Scientist: The target is an arsenate reductase from a Rhodospirillales bacterium, possibly just one domain, and the binder is a nanobody.

Target sequence: MIKIYGLKNCDTCRKAMKWLENEKIDYLFHDFRKNELSGDTIINWIEKVSSEQLLNRRGTTWRNLSENEKGLVVSDRIVDLLIKYPSLIKRPVFIFEKNILVGFKEDTQNILKNFRRIV

Starting nanobody: EVQLVESGGGLVQPGGSLRLSCAASGRFDNYYAMGWYRQAPGKGRELVAGIDKSGEYKGYADSVKGRFTISRDNAKNTLYLQMNSLRPEDTAVYYCAFFPIRYRGGLYTIKGYWGQGTLVTVSS

Modelled complex:
């Protein structure tokens, strides 16, 4: 079972879910805002993929942060920031077994197809 | 456990420069960021500069951006802060911080480890 975290109103997340359905890959969607995203989960993601890979610095939310707020991403307060502004998390985030993938790219698609073939 | 030892503080004239060093020892492989913080008399501790584990992202407080540079030597496990164009308001105790990720009791947490601090005084 593949878990997808993201925002329901995000075009990339909708595209990813439609792609999974067309590929007949079972998944469970978790919305960052509707499902409580715990600090433990965020720290686990940072540990596995790094904060550099997880952070979305290209959106309006990032641009509107003060420099002090941006600095929180290299402090022990990163979790508080990401809970307050979930759109700072790149999406979708795919979780299956011990693997975490961020974003919906061609490499991601190939990895997800290969996981289905093994299971 | 990580141990942090700061050095390089001192007395300097306005417009001068200092380079702070933070030597880190112990288990250093499970963290996501390091940083420099400062605390002026009668004020809270504030972020000065931070750097992620890869070295790709560096964050700076508005008050120091363009004047201070954070860097890291991974081979020596040493964090640096180059402070240029120093001002009297930069006077503070500067602390090195390390942010390990811990897994205990089924939960991931982040807890900061701090050095003892090094005093920087900017005065004519």
């Amino acid at each position: 079972m593949i878990k997808i975290y993201g925002l329901k109103n995000c075009d990339t997340c909708r595209k990813a879910m439609k792609w999974l359905e067309n590929e007949k890959i079972d998944y469970l969607f978790h919305d960052f805002r509707k499902n409580e995203l715990s600090g433990d989960t965020i720290i686990n993601w940072i540990e596995k993929v790094s904060s550099e890979q997880l952070l979305n610095r290209r959106g309006t939310t990032w641009r509107n942060l003060s420099e002090n707020e941006k600095g929180l991403v290299v402090s022990d307060r990163i979790v508080d920031l990401l809970i307050k502004y979930p759109s700072l998390i790149k999406r979708p985030v795919f979780i299956f077994e011990k693997n975490i993938l961020v974003g919906f790219k061609e490499d991601t698609q190939n990895i997800l197809k290969n996981f289905r073939r093994i299971v | 456990e990580v141990q942090l030892v700061e050095s390089g503080g001192g007395l300097v004239q306005p417009g001068g420069s200092l380079r702070l060093s933070c030597a880190a020892s112990g288990r250093f492989d499970n963290y996501y960021a390091m940083g420099w913080y400062r605390q002026a008399p009668g004020k809270g501790r504030e972020l000065v500069a931070g750097i992620d584990k890869s070295g790709e992202y560096k964050g700076y407080a508005d008050s120091v951006k363009g004047r201070f540079t954070i860097s890291r030597d991974n081979a020596k496990n040493t964090l640096y802060l180059q402070m240029n164009s120093l001002r009297p308001e930069d006077t503070a105790v500067y602390y090195c911080a390390f942010f390990p990720i811990r897994y205990r009791g089924g939960l991931y947490t982040i807890k900061g480890y701090w050095g003892q601090g090094t005093l920087v005084t900017v005065s004519s």

Where is the site?

Colleague: It is mostly helical. Target I43, I46, V73, V74 and I78 offer nonpolar surface, among acidic D40, E47, E52, E67 and D76. Numbering is sequential along each chain, not an antibody scheme. All structures and outcomes here are computed, not measured in an assay. Each variant is compared with the parent sequence, the best design so far.

Scientist: What does G50E+G106M do to the nanobody?

Colleague: It is predicted to diminish binding greatly, leaving no reliable pose. In the parent sequence, G50 in CDR2 grazes target V74, and G106 in CDR3 grazes target D40. Either larger side chain might lack room, and glutamate would put charge beside a nonpolar residue.

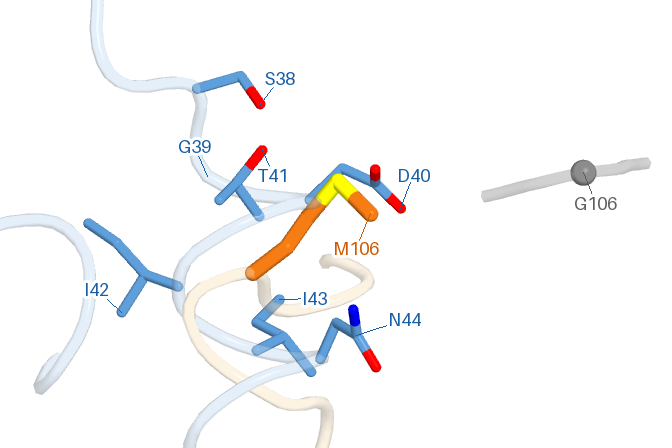
G106M overlaid on the parent pose near target D40, I43 and N44, with the old residue gray, the new orange and the target blue. The close-ups each come from a single predicted structure, whose polar contacts are dashed; the text goes by what most predictions agree on, which may be fewer bonds.

Scientist: And Y108M alone?

Colleague: It is predicted to impair binding. Y108 in CDR3 lies against target D40, I43 and N44, and its backbone hydrogen-bonds to D40. With methionine the pose becomes uncertain, suggesting that a flexible chain substitutes poorly for the broad ring.

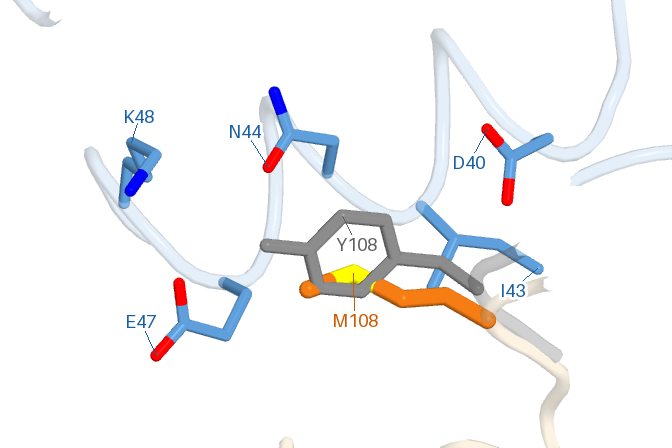
Y108M with target D40, I43 and N44.

Scientist: How does N30S+S54R fare?

Colleague: The pair is predicted to be neutral, so the parent sequence stays. Position 30 in CDR1 skims target E47 either way. In CDR2, S54 hydrogen-bonds to target E52, whereas arginine only brushes target S50. Binder Y32 gains contact with target V74, which may offset the lost bond.

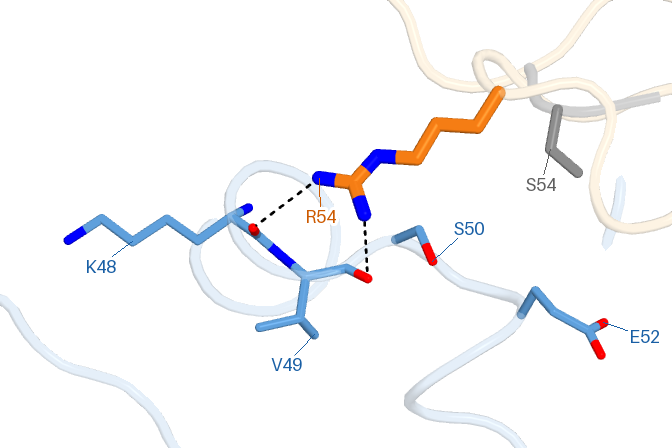
S54R beside target S50 and E52.

Scientist: What about Y32N+L107P?

Colleague: This is predicted to destabilize the complex severely, and no dependable pose emerges. Y32 in CDR1 normally covers target I46, S75 and I78, while L107 in CDR3 rests against target D40. Small, polar asparagine probably covers the isoleucines poorly, and proline could distort CDR3. Either may be responsible.

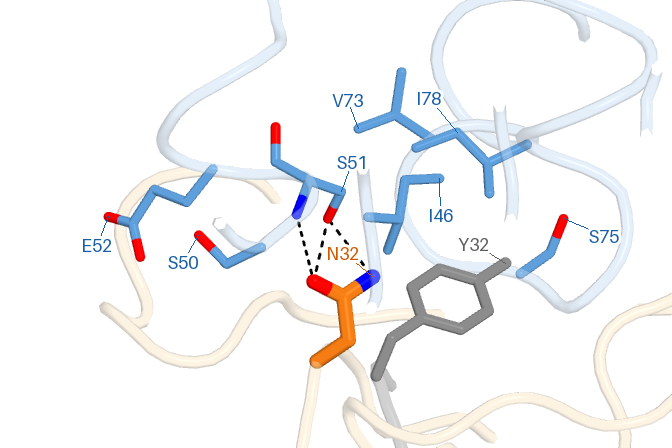
Y32N near target I46, S75 and I78.

Scientist: And M34N+L107N?

Colleague: The variant is predicted to be strongly deleterious, with no trustworthy placement. Besides replacing the leucine against target D40, it changes M34 in CDR1, which hardly reaches target V74. That position usually points into a nanobody's core, so asparagine might disturb the fold.

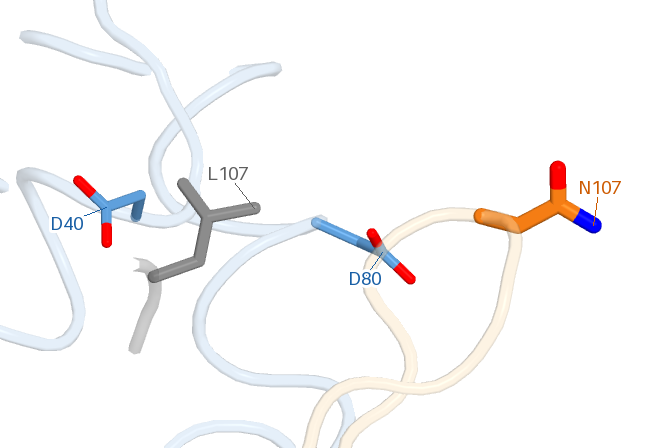
L107N overlaid on the parent pose near target D40 and D80.

Scientist: What happens with Y32F+E56S?

Colleague: It is predicted to improve binding and becomes the parent sequence. F32 keeps a ring against target I46 and I78, giving up tyrosine's hydrogen bond to the target S75 backbone. In CDR2, E56 has no steady contact, but serine hydrogen-bonds to target E52. Removing negative charge near an acidic surface plausibly helps, though the two edits aren't separated.

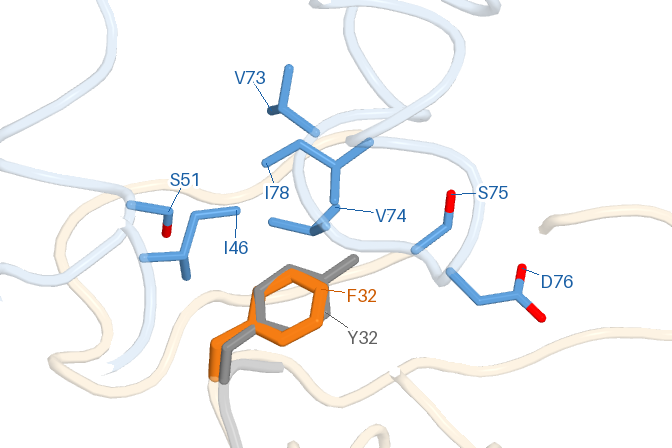
Y32F with target I46, S75 and I78.

Scientist: What does G50F+G55N do?

Colleague: Binding is predicted to diminish sharply, and the pose is unresolved. Binder G55 has no lasting target contact, though glycine may suit the CDR2 turn. Phenylalanine at 50 could crowd target V74, which the glycine just reaches.

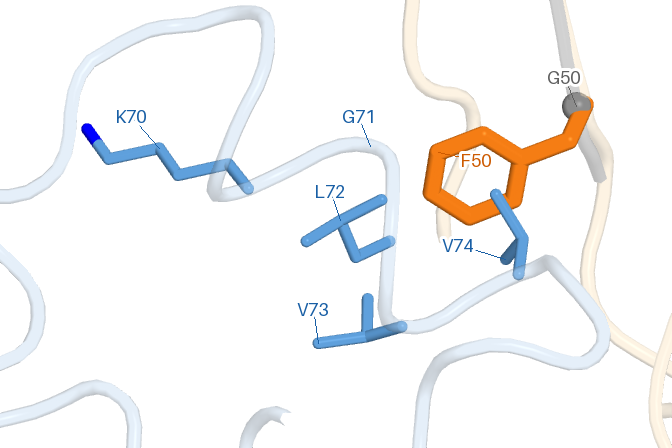
G50F overlaid on the parent pose near target G71, V73 and V74.

Scientist: How about F99H+G112T in CDR3?

Colleague: These are predicted to boost binding, and both carry forward. Histidine lies against target S75 and D76 as phenylalanine does, and its polar ring may suit them better. Threonine adds a hydrogen bond to target D76 where glycine has no steady contact. Either could supply the gain.

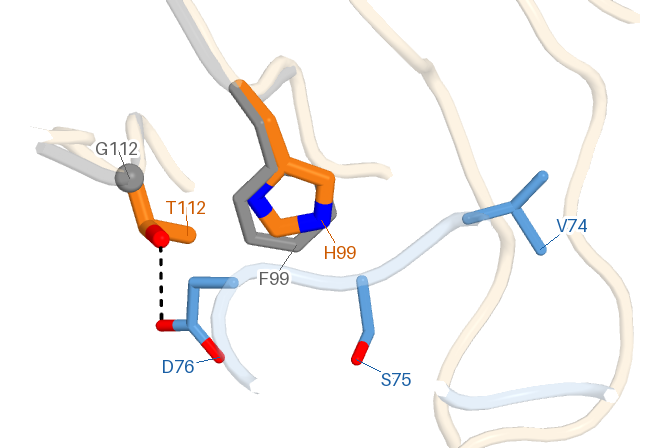
F99H+G112T beside target V74, S75 and D76.

Scientist: And P100G, in the same loop?

Colleague: It is predicted to be beneficial and joins the parent sequence. Neither residue holds a target contact. Binder T112 actually loses its bond to target D76, and binder F32 loses a contact with target V74, so contacts don't explain the gain. Perhaps a freer backbone lets CDR3 settle better.

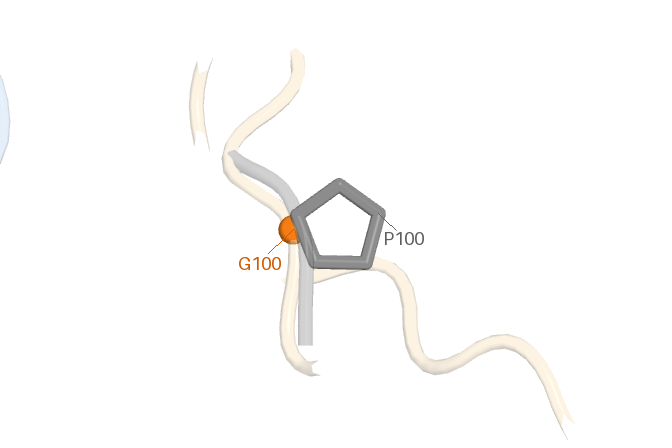
P100G, with no target residue close enough to be drawn.

Scientist: What comes of A33L+S56T?

Colleague: The pair is predicted to impair binding severely, with no credible pose. A33 in CDR1 sits against target V74, where leucine may not fit. Threonine retains the hydroxyl that S56 offers target E52, but its extra methyl could also interfere.

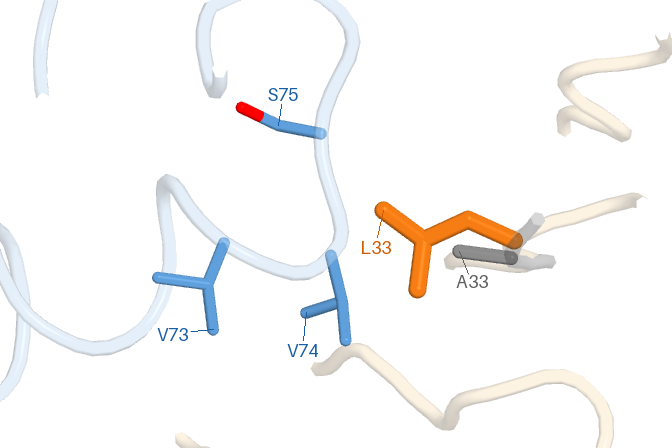
A33L overlaid on the parent pose near target V73, V74 and S75.

Scientist: What about I101P?

Colleague: It is predicted to leave binding about the same, and isn't kept. I101 in CDR3 spans target I43, I46 and E47, while proline reaches only E47. Binder F32 and D62 also lose contacts. However, the backbones of binder K53 and S54 gain hydrogen bonds to target E52, possibly compensating.

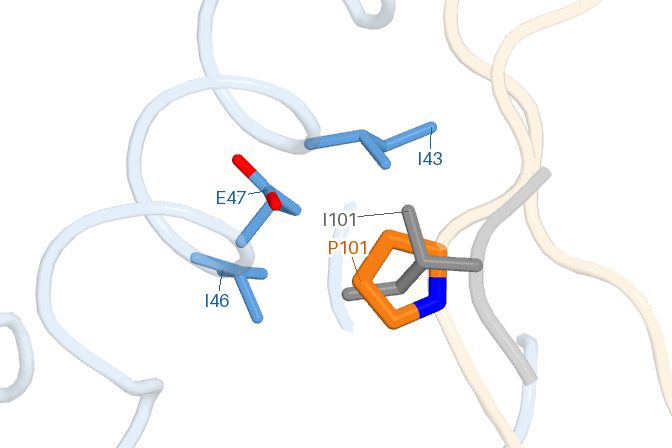
I101P with target I43, I46 and E47.

Scientist: And I51L+Y108V?

Colleague: This is predicted to destabilize the complex. Position 51 in CDR2 only grazes target V74 either way. Y108 now lies along target I43, N44 and E47, hydrogen-bonding to K48 and, through its backbone, to D40. Valine touches just D40 and I43, and binder L107 loses its D40 contact. New bonds from binder S54 to target E52 and binder Y103 to target E47 apparently don't compensate. Together with Y108M, this suggests tyrosine's reach matters.

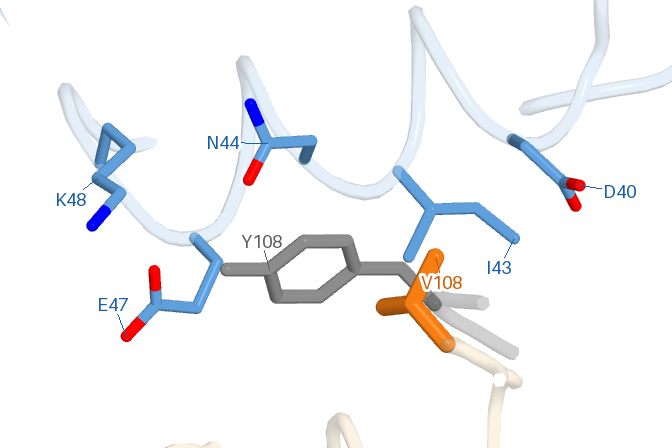
Y108V with target D40, I43, N44, E47 and K48.

Scientist: What does G50A do?

Colleague: It is predicted to diminish binding. Alanine makes fuller contact with target V74, but framework residues D62 and K65 no longer nestle against target E67, and D62 loses a backbone hydrogen bond to target N68. Even a methyl seems to shift the nanobody, consistent with the glutamate and phenylalanine variants at this position.

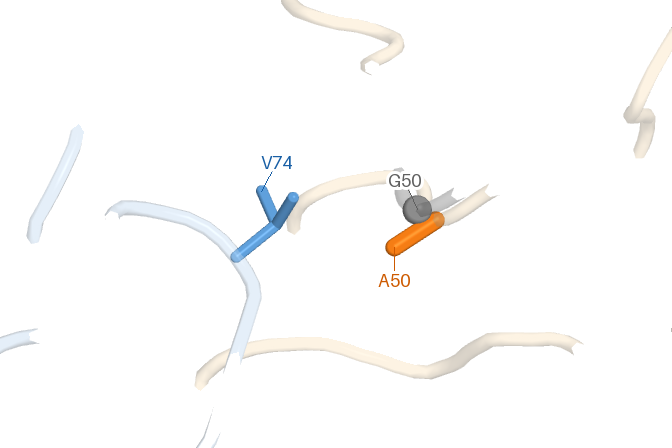
G50A beside target V74.

Scientist: How does F32I fare?

Colleague: Its effect is predicted to be neutral, so phenylalanine stays. The ring currently touches target I46, S75 and I78, and isoleucine retains only I78. Binder I101 loses target I46, while binder T112 regains its bond to target D76. A nonpolar side chain seems sufficient here, even without a ring.

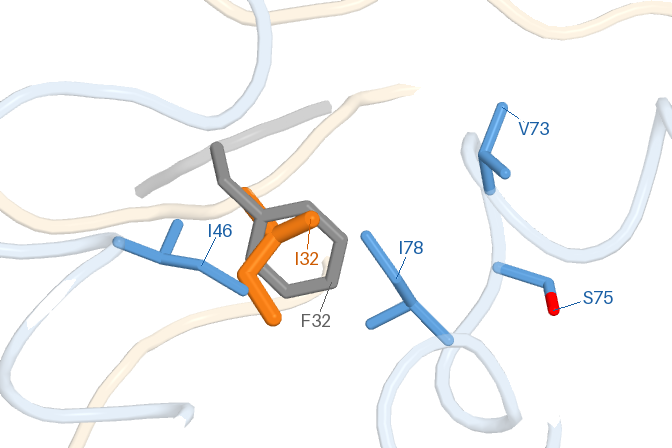
F32I near target I46, S75 and I78.

Scientist: And A33I+G106K?

Colleague: The combination is predicted to be highly deleterious, and its pose can't be trusted. Isoleucine adds bulk where A33 already meets target V74. Lysine at 106 might seem suited to nearby target D40, but the loop may need glycine. Neither edit is isolated.

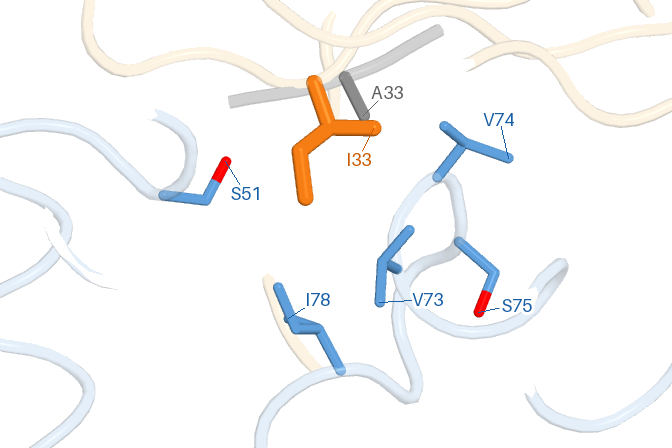
A33I near target V73, V74 and S75.

Scientist: Which design comes out best overall?

Colleague: The one carrying Y32F+E56S+F99H+P100G+G112T. It is predicted to improve binding greatly over the start, and its modelled interface is confident.

Final nanobody: EVQLVESGGGLVQPGGSLRLSCAASGRFDNYFAMGWYRQAPGKGRELVAGIDKSGSYKGYADSVKGRFTISRDNAKNTLYLQMNSLRPEDTAVYYCAFHGIRYRGGLYTIKTYWGQGTLVTVSS

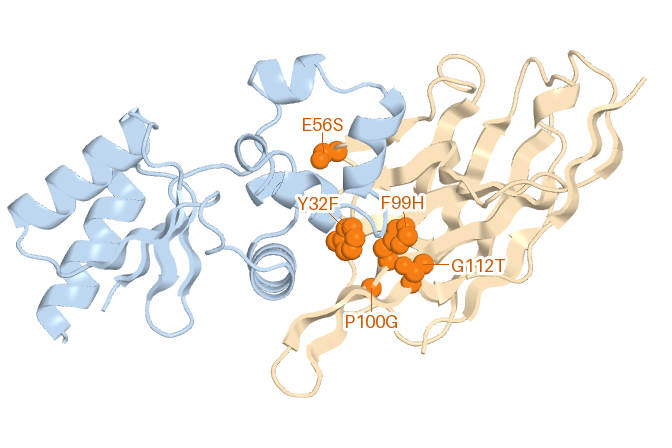
The whole final complex, with the target pale blue, the binder pale orange and side chains that differ from the start as orange spheres.

Scientist: So what does this target want from a binder?

Colleague: The predictions favor nonpolar cover for target I43, I46 and I78, supplied by binder F32, I101 and I110, with some latitude at 32 and 101. They favor tyrosine at 108, reaching from target D40 to K48. Around target V74 they favor small residues, glycine at 50 and probably alanine at 33.

At the polar edges, the favored design places binder S54 and S56 by target E52, and binder H99 by target S75 and D76, with a flexible glycine at 100. Binder Y57 against target R57, W62, V73 and V74, and the salt bridge from binder K65 to target E67, also carry the interface, though neither is varied.

The predictions argue against adding bulk near target V74 or replacing the binder's tyrosine at 108 with an aliphatic side chain. Replacing binder M34, G55, G106 or L107 also looks risky, though that evidence comes only from paired edits.